# Editing a nanobody against the head-tail adaptor protein

The target was the head-tail adaptor protein: MRVLEFSVMGQQIEKRGDFSGLVAGSEQYMTAKFYFDREWAGKVKVAEFRRIDSKIAECFSEKITGNCCIVRTEVLHGKKWYVNVVGLGKDGMKLSTNRVEVKQEE

Starting nanobody: QVQLVESGGGMVQPGGSLRLSCAASGFDILKYRMSWVRRAPGKGPEWVSYIFALNAIMIYADSVKGRFTISRDNAKNTLYLQMNSLKPEDTALYYCARDQYSGSGDTEYWGQGTQVTVSS

Modelled complex:
């Protein structure tokens, strides 16, 4: 099982480590692991995964627990997919990141 | 064009219930992160509840957990907020909101709001 890692600092998400050799549809699921800075502490965190195919113009949301969530099979079938993170905090605070692109072969 | 129209507000006594509706047009509410946000007199906006696209992850502010329920009806393209056990501190103008499609995070569209007043 492959683990894909991301750094999340303020409103910025970036790929962390090795994303080479990903093949669309080769895995039934993967794990996403997130490294959050202190601004994200105490927030409920949700990852939003999207494929850019207009026929599948949809978001697969996953609650992040233990700084991890799954990447669903449906997302992994795409040659490209995107992830962003939303944090919902006390006092009406919301924090969101850009989208980061993950490319896969095939 | 995108429109969000809230309704169902009113005056109730403490302990009462209300159901707010948000009729959406110009887009499919299943495809967007949607929320209820409230603004009490003299205060800035405070998020109340979110419902995330498709998978319907629902998140509530601590102040309303167990009392409020967010839901949607895809056939009617309508978002709901069931509010039970209302308290005076729930008095506010309640807005239905659509967040941006991409991850920049901020609310892209708001309705005009519906007033909820909880008092004896």
């Amino acid at each position: 099982m492959r683990v894909l890692e991301f750094s999340v600092m303020g409103q910025q998400i970036e790929k962390r480590g090795d994303f080479s050799g990903l093949v669309a549809g080769s895995e039934q699921y993967m794990t996403a692991k997130f490294y959050f800075d202190r601004e994200w502490a105490g927030k409920v965190k949700v990852a939003e995964f999207r494929r850019i195919d207009s026929k599948i113009a949809e978001c697969f949301s996953e609650k992040i627990t233990g700084n991890c969530c799954i990447v669903r099979t449906e997302v992994l079938h795409g040659k490209k997919w995107y992830v962003n993170v939303v944090g919902l905090g006390k006092d009406g605070m919301k924090l969101s990141t850009n989208r980061v692109e993950v490319k896969q072969e095939e | 064009q995108v429109q969000l129209v809230e309704s169902g507000g009113g005056m109730v006594q403490p302990g009462g219930s209300l159901r707010l509706s948000c009729a959406a047009s110009g887009f499919d509410i299943l495809k967007y992160r949607m929320s209820w946000v409230r603004r009490a007199p003299g205060k800035g906006p405070e998020w109340v509840s979110y419902i995330f696209a498709l998978n319907a992850i629902m998140i509530y502010a601590d102040s309303v957990k167990g009392r409020f329920t967010i839901s949607r009806d895809n056939a009617k393209n309508t978002l709901y907020l069931q509010m039970n056990s209302l308290k005076p501190e729930d008095t506010a103008l309640y807005y239905c909101a659509r967040d941006q499609y991409s991850g920049s995070g901020d609310t892209e569209y708001w309705g005009q709001g519906t007033q909820v007043t909880v008092s004896s």

All structures and outcomes here were computed rather than measured, with each effect judged by comparing predicted interfaces.

## The CDR loops and the target's strands

The first variant combined Arg33Lys in CDR1 with Tyr101Val in CDR3 and ranked about level with the parent sequence, which was kept. Lysine preserved the salt bridge to target Glu48. Position 101 lost its backbone hydrogen bond to target Arg50, while binder Ser102 settled against target Asn84.

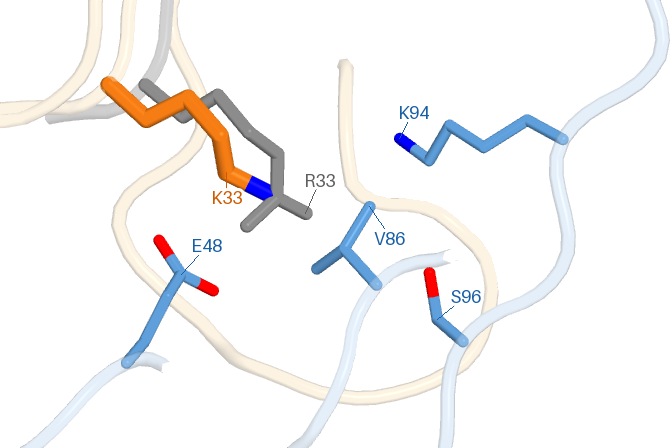
Arg33Lys (old side chain gray, new orange) is shown with target Glu48, Val86, Lys94 and Ser96 (blue). These views use one predicted model apiece and draw its polar contacts as dashes; the text goes by what most predictions agree on, which may be fewer bonds.

Phe52Val in CDR2 made predicted binding far weaker. The ring had rested on target Val46, Glu48, Ser61, Val86 and Leu88, and without it the nanobody could not be placed reliably. Valine, though also hydrophobic, was probably too small to cover this patch.

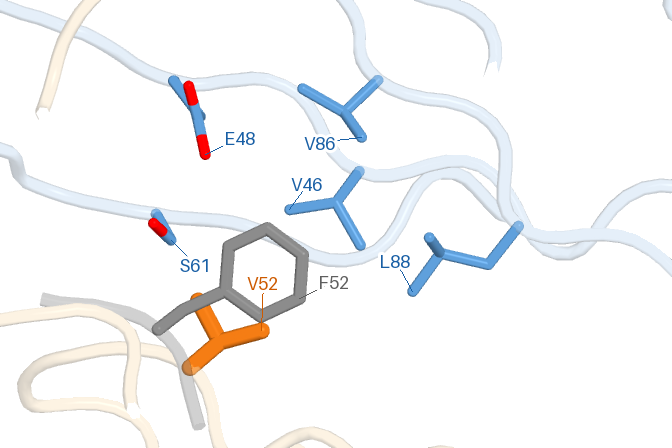
Phe52Val is shown with target Val46, Glu48, Ser61, Val86 and Leu88.

Gly103Ser in CDR3 was predicted to be harmless but was not adopted. Glycine had only grazed target Asn84, Ser96, Thr97 and Arg99, and serine made similarly slight contact with target Asn98. Elsewhere, the backbone of binder Ala53 gained a hydrogen bond to target Ser61.

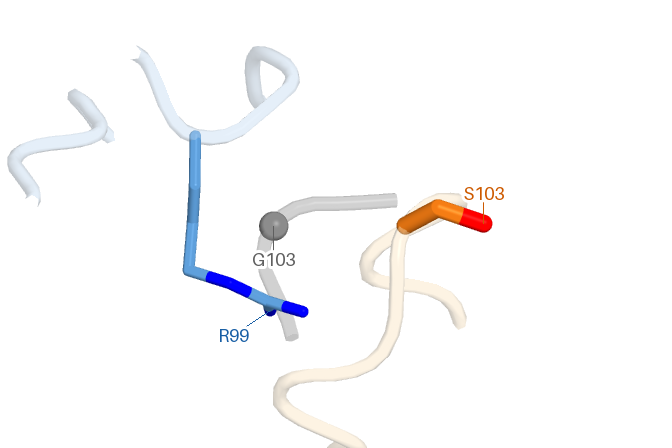
Gly103Ser appears near target Arg99, with the old binder laid onto the new pose.

With Asn55Gly and Met58Pro in CDR2, plus Tyr101Lys, the modelled interface deteriorated sharply and no dependable pose remained. Asn55 had hydrogen-bonded to the backbone of target Ser61, Tyr101 had bonded through its own backbone to target Arg50, and Met58 had no stable contact. The missing amide, a restrictive proline or a positive charge near Arg50 could each have contributed.

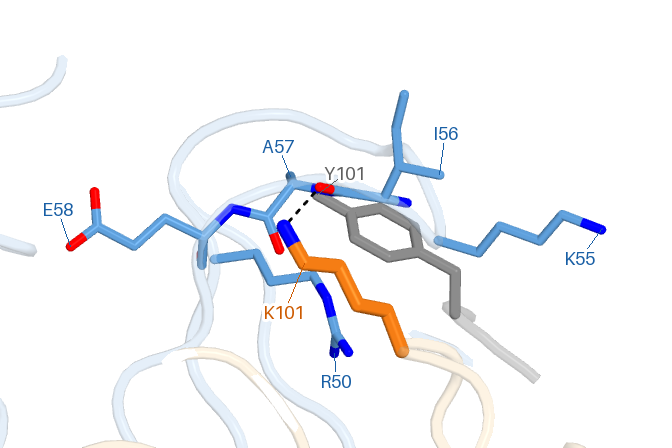
Tyr101Lys is shown with target Arg50 and Lys55 through Glu58.

Phe52Gln, Ala53Ser and Ile59Tyr together ranked far lower, leaving the binding mode uncertain. Besides removing the Phe52 ring, they altered the side chains lying against target Cys59 (Ala53) and target Val44 and Leu88 (Ile59). More polar groups plausibly suited these largely nonpolar contacts poorly, but no single edit could be blamed.

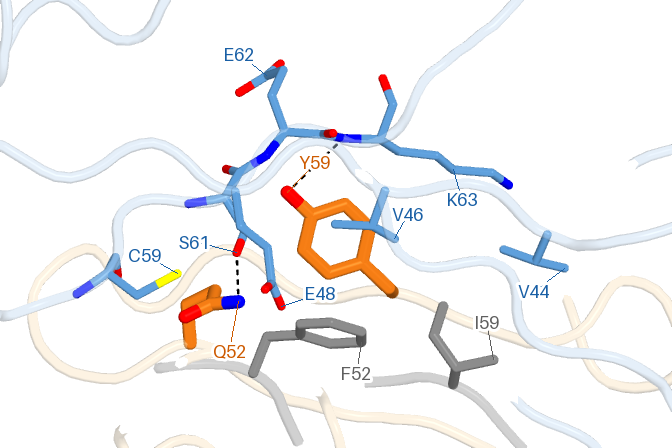
Phe52Gln and Ile59Tyr appear with target residues including Val44, Val46, Glu48 and Ser61.

## Around the target's charged side chains

Gly103Glu left predicted binding essentially unchanged, so the parent sequence stayed. Glutamate replaced glycine's glancing contacts with a salt bridge to target Arg99. Exposed ion pairs often yield little because both charges must give up water.

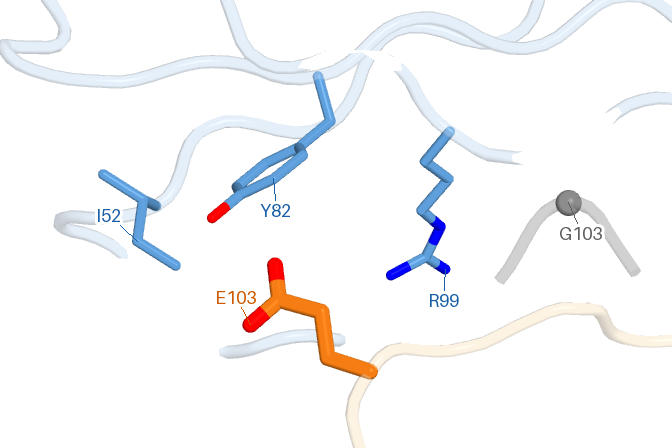
Gly103Glu appears with target Ile52, Tyr82 and Arg99, with the old binder laid onto the new pose.

Leu54Asp in CDR2 with Tyr101Ala also ranked about the same and was set aside. Position 54 traded packing against target Glu58 for a salt bridge to target Arg72. Ala101 lacked the backbone bond to target Arg50 and only brushed Arg99, which suggested that the tyrosine ring was dispensable.

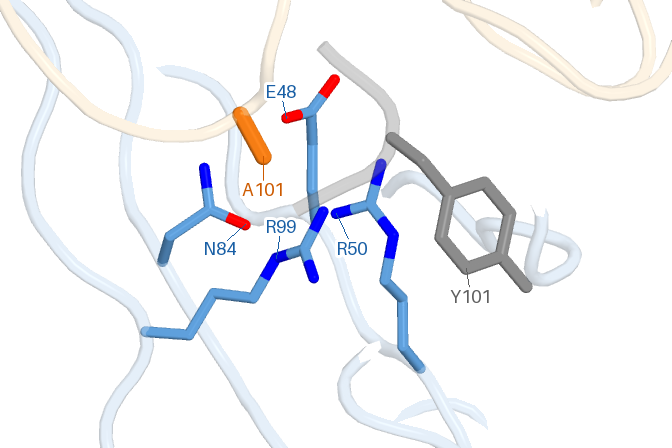
Tyr101Ala appears with target Glu48, Arg50, Asn84 and Arg99, with the old binder laid onto the new pose.

Combining Asn55Ser with the CDR3 edits Asp99Arg and Thr107Phe was predicted to be very harmful, and no credible complex emerged. Asn55 had bonded to the backbone of target Ser61, while Asp99 had formed a salt bridge with target Lys94, which Thr107 just reached. Reversing the charge opposite that lysine was a plausible cause, though it was not tested alone.

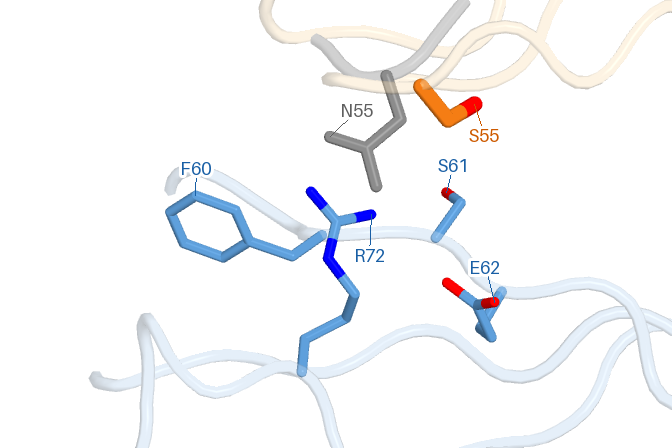
Asn55Ser is shown with target Phe60, Ser61, Glu62 and Arg72.

With Tyr101Gln, the modelled interaction got stronger, and this variant became the parent sequence. The residue's backbone hydrogen bond switched from target Arg50 to Arg99. Glutamine may have let CDR3 settle more favorably, although a change of backbone partner did not explain the preference for this side chain.

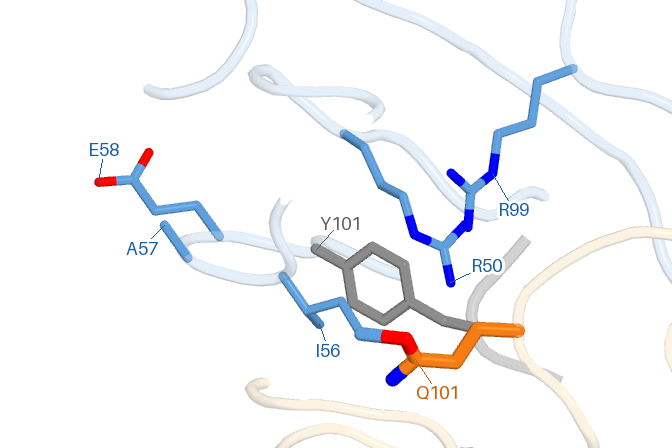
Tyr101Gln is shown with target residues including Arg50, Ile56 and Arg99.

Arg33Phe ranked far lower and could not be positioned with confidence. Arginine had formed a salt bridge with target Glu48, despite lying near the like-charged target Lys94. Since lysine had kept that bridge in the first variant, losing the positive charge was the likely problem.

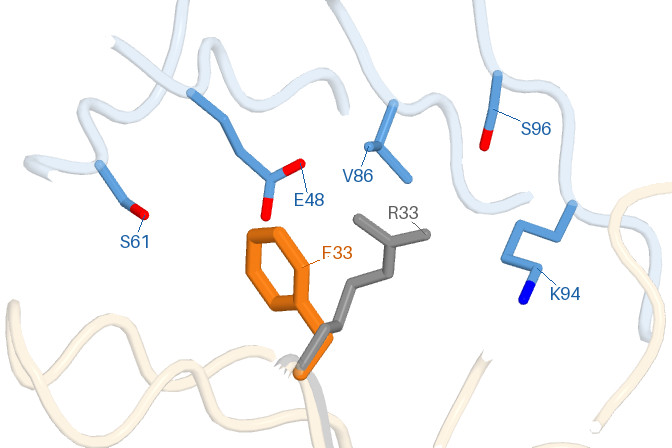
Arg33Phe, laid onto the earlier design's pose, appears with target residues including Glu48, Val86 and Lys94.

Leu54Gly with Asp106Glu in CDR3 improved the modelled interface, and both were carried forward. Leucine had leaned on target Glu58 and Cys59, whereas glycine scarcely reached Cys59. Position 106 only skimmed target Lys94 before and after. These contacts did not explain the gain or show which edit supplied it.

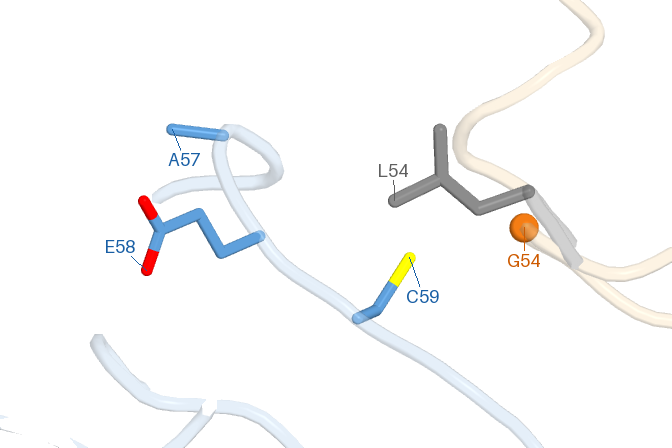
Leu54Gly is shown with target Ala57, Glu58 and Cys59.

Tyr50Asp in CDR2 weakened predicted binding. Tyrosine had lain against target Leu88 and Lys94; aspartate formed a salt bridge to Lys94 instead, and binder Trp47 also gained contact with that lysine. However, binder Ile59 lost target Val44, and binder Gly105 lost its backbone bond to Lys94. The ion pair apparently could not replace the aromatic packing.

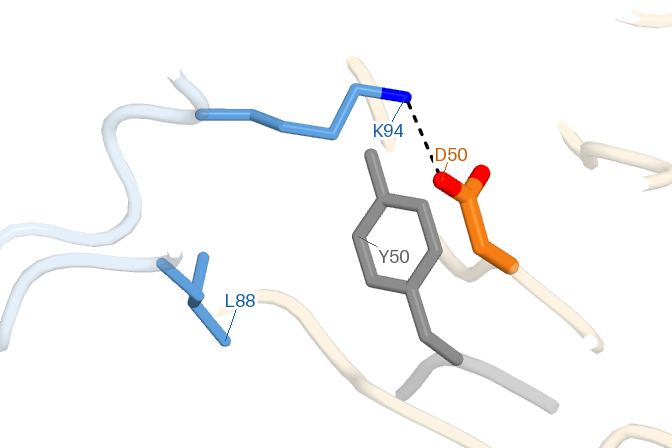
Tyr50Asp is shown with target Leu88 and Lys94.

Gln101Asp made little difference to the ranking, so glutamine stayed. Aspartate exchanged the backbone bond to target Arg99 for salt bridges with target Arg50 and Arg99, while binder Gly105 lost its bond to target Lys94. The gains and losses may have cancelled.

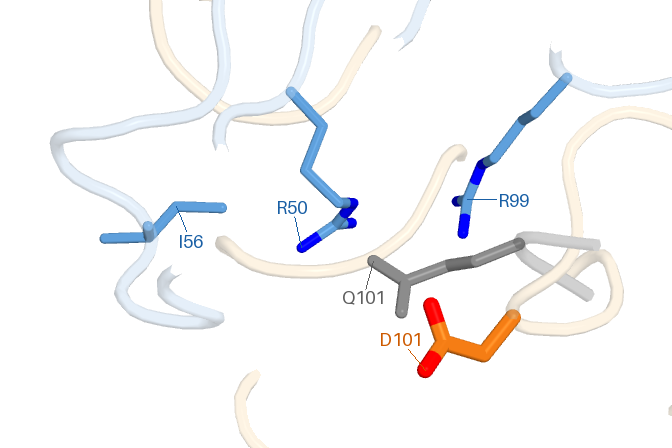
Gln101Asp is shown with target Arg50, Ile56 and Arg99.

When Arg33Lys was paired with Ala53Gly, the modelled interaction got much weaker. Lysine kept the bridge to target Glu48 but lost arginine's packing against target Val86, and position 53's light contacts dwindled. Binder Gly54 gained a backbone-to-backbone bond with target Cys59, while binder Ile57 lost target Lys63. Lys33 had been tolerated in another background, so adjacent glycines may have loosened CDR2, but neither edit was isolated.

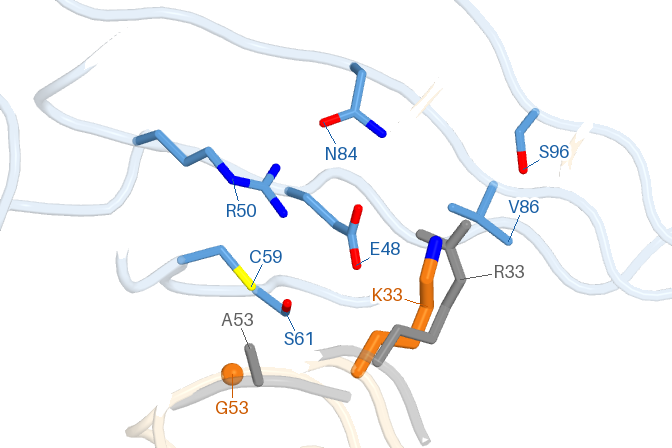
Arg33Lys and Ala53Gly appear with target residues including Glu48, Cys59, Ser61 and Val86.

## Backbone contacts along the CDR loops

The CDR3 edits Gln100Glu, Ser102Thr and Gly103Glu were predicted to be helpful together and entered the parent sequence. Position 100 still had no lasting contact, but the previously unengaged position 102 formed a backbone-to-backbone bond with target Arg99. Glu103 packed against and hydrogen-bonded to target Tyr82, despite the nearby target Glu101.

Framework Trp47 also gained a backbone bond with target Gly92 and packing against Met93, and binder Gln101 met target Asn84. Some contacts disappeared, including binder Phe52's with target Leu88. Gly103Glu alone had been neutral earlier, so the benefit probably depended on the accompanying edits or the changed background.

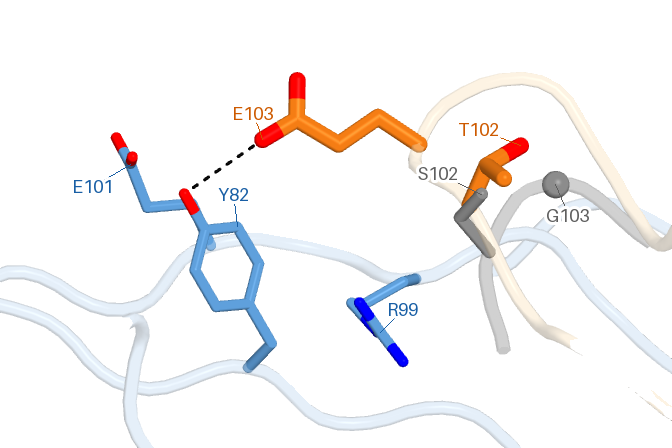
Gly103Glu and Ser102Thr appear with target Tyr82, Arg99 and Glu101, with the old binder laid onto the new pose.

Asn55Ser on its own ranked lower. Serine still touched target Ser61 but lost the hydrogen bond to its backbone, presumably being too short. Other contacts rearranged, with binder Ile57 gaining target Val46 and binder Glu103 losing its bond to target Tyr82.

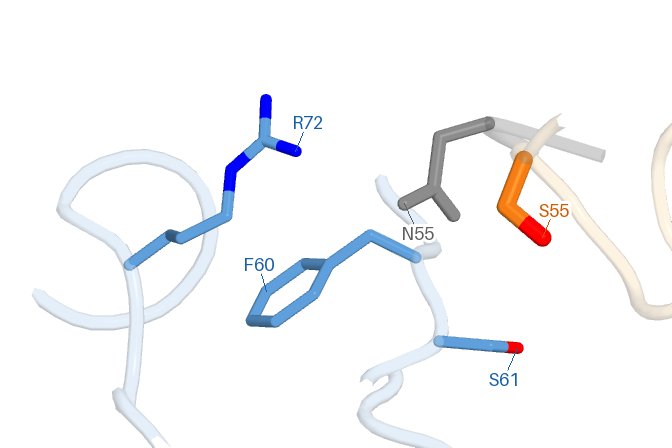
Asn55Ser is shown with target Phe60, Ser61 and Arg72.

With Lys31Ser in CDR1, Asn55Ser and Met58Thr, the modelled interface deteriorated. Lys31 had rested on target Ile56 and bonded through its backbone to target Arg50, which serine merely grazed. Position 55 again lost its hydrogen bond, position 58 remained unengaged, and binder Trp47 lost target Leu88 and Gly89. Asn55Ser could have accounted for the decline, leaving the other edits' effects unclear.

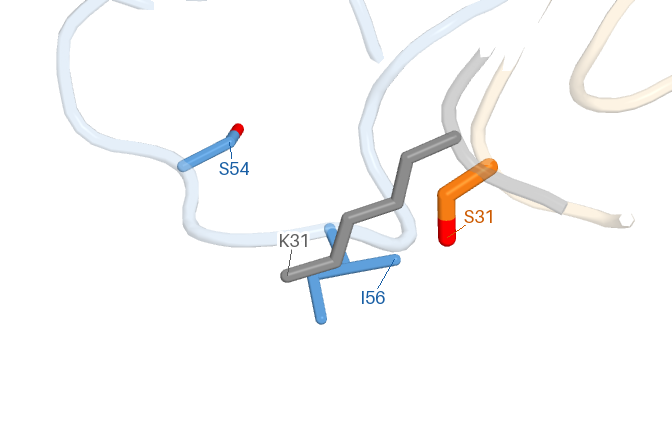
Lys31Ser is shown with target Ser54 and Ile56.

## The interface as a whole

The best design carried Leu54Gly, Gln100Glu, Tyr101Gln, Ser102Thr, Gly103Glu and Asp106Glu. It ranked far higher than the start and had a confidently predicted interface.

Final sequence: QVQLVESGGGMVQPGGSLRLSCAASGFDILKYRMSWVRRAPGKGPEWVSYIFAGNAIMIYADSVKGRFTISRDNAKNTLYLQMNSLKPEDTALYYCARDEQTESGETEYWGQGTQVTVSS

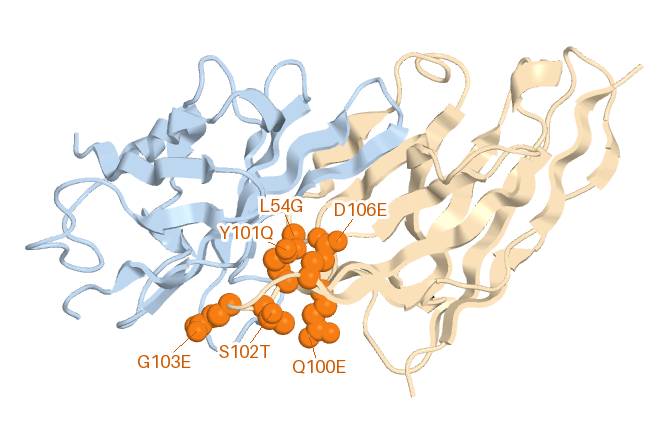
The final complex shows the target in pale blue and the binder in pale orange, with side chains that differ from the start as orange spheres.

The predictions favored a binder with large hydrophobic side chains (Trp47, Tyr50, Phe52 and Ile59) over target Val44, Val46, Val86 and Leu88. Around this core, they favored a positive residue at 33 facing target Glu48, and asparagine at 55 reaching the backbone of target Ser61. In the best model, acidic Asp99, Glu106 and Glu108 surrounded target Lys94, Gln101 and Thr102 bonded through their backbones to target Arg99, and Glu103 engaged target Tyr82.

Binder positions 54, 101 and 103 accepted varied side chains, although new salt bridges there did not by themselves raise the ranking. The predictions argued against shrinking Phe52, trading the Tyr50 ring for an acid, replacing the charge at 33 with an aromatic ring, or shortening Asn55. On less direct evidence, they also disfavored a positive charge at 99 and consecutive glycines at 53 and 54.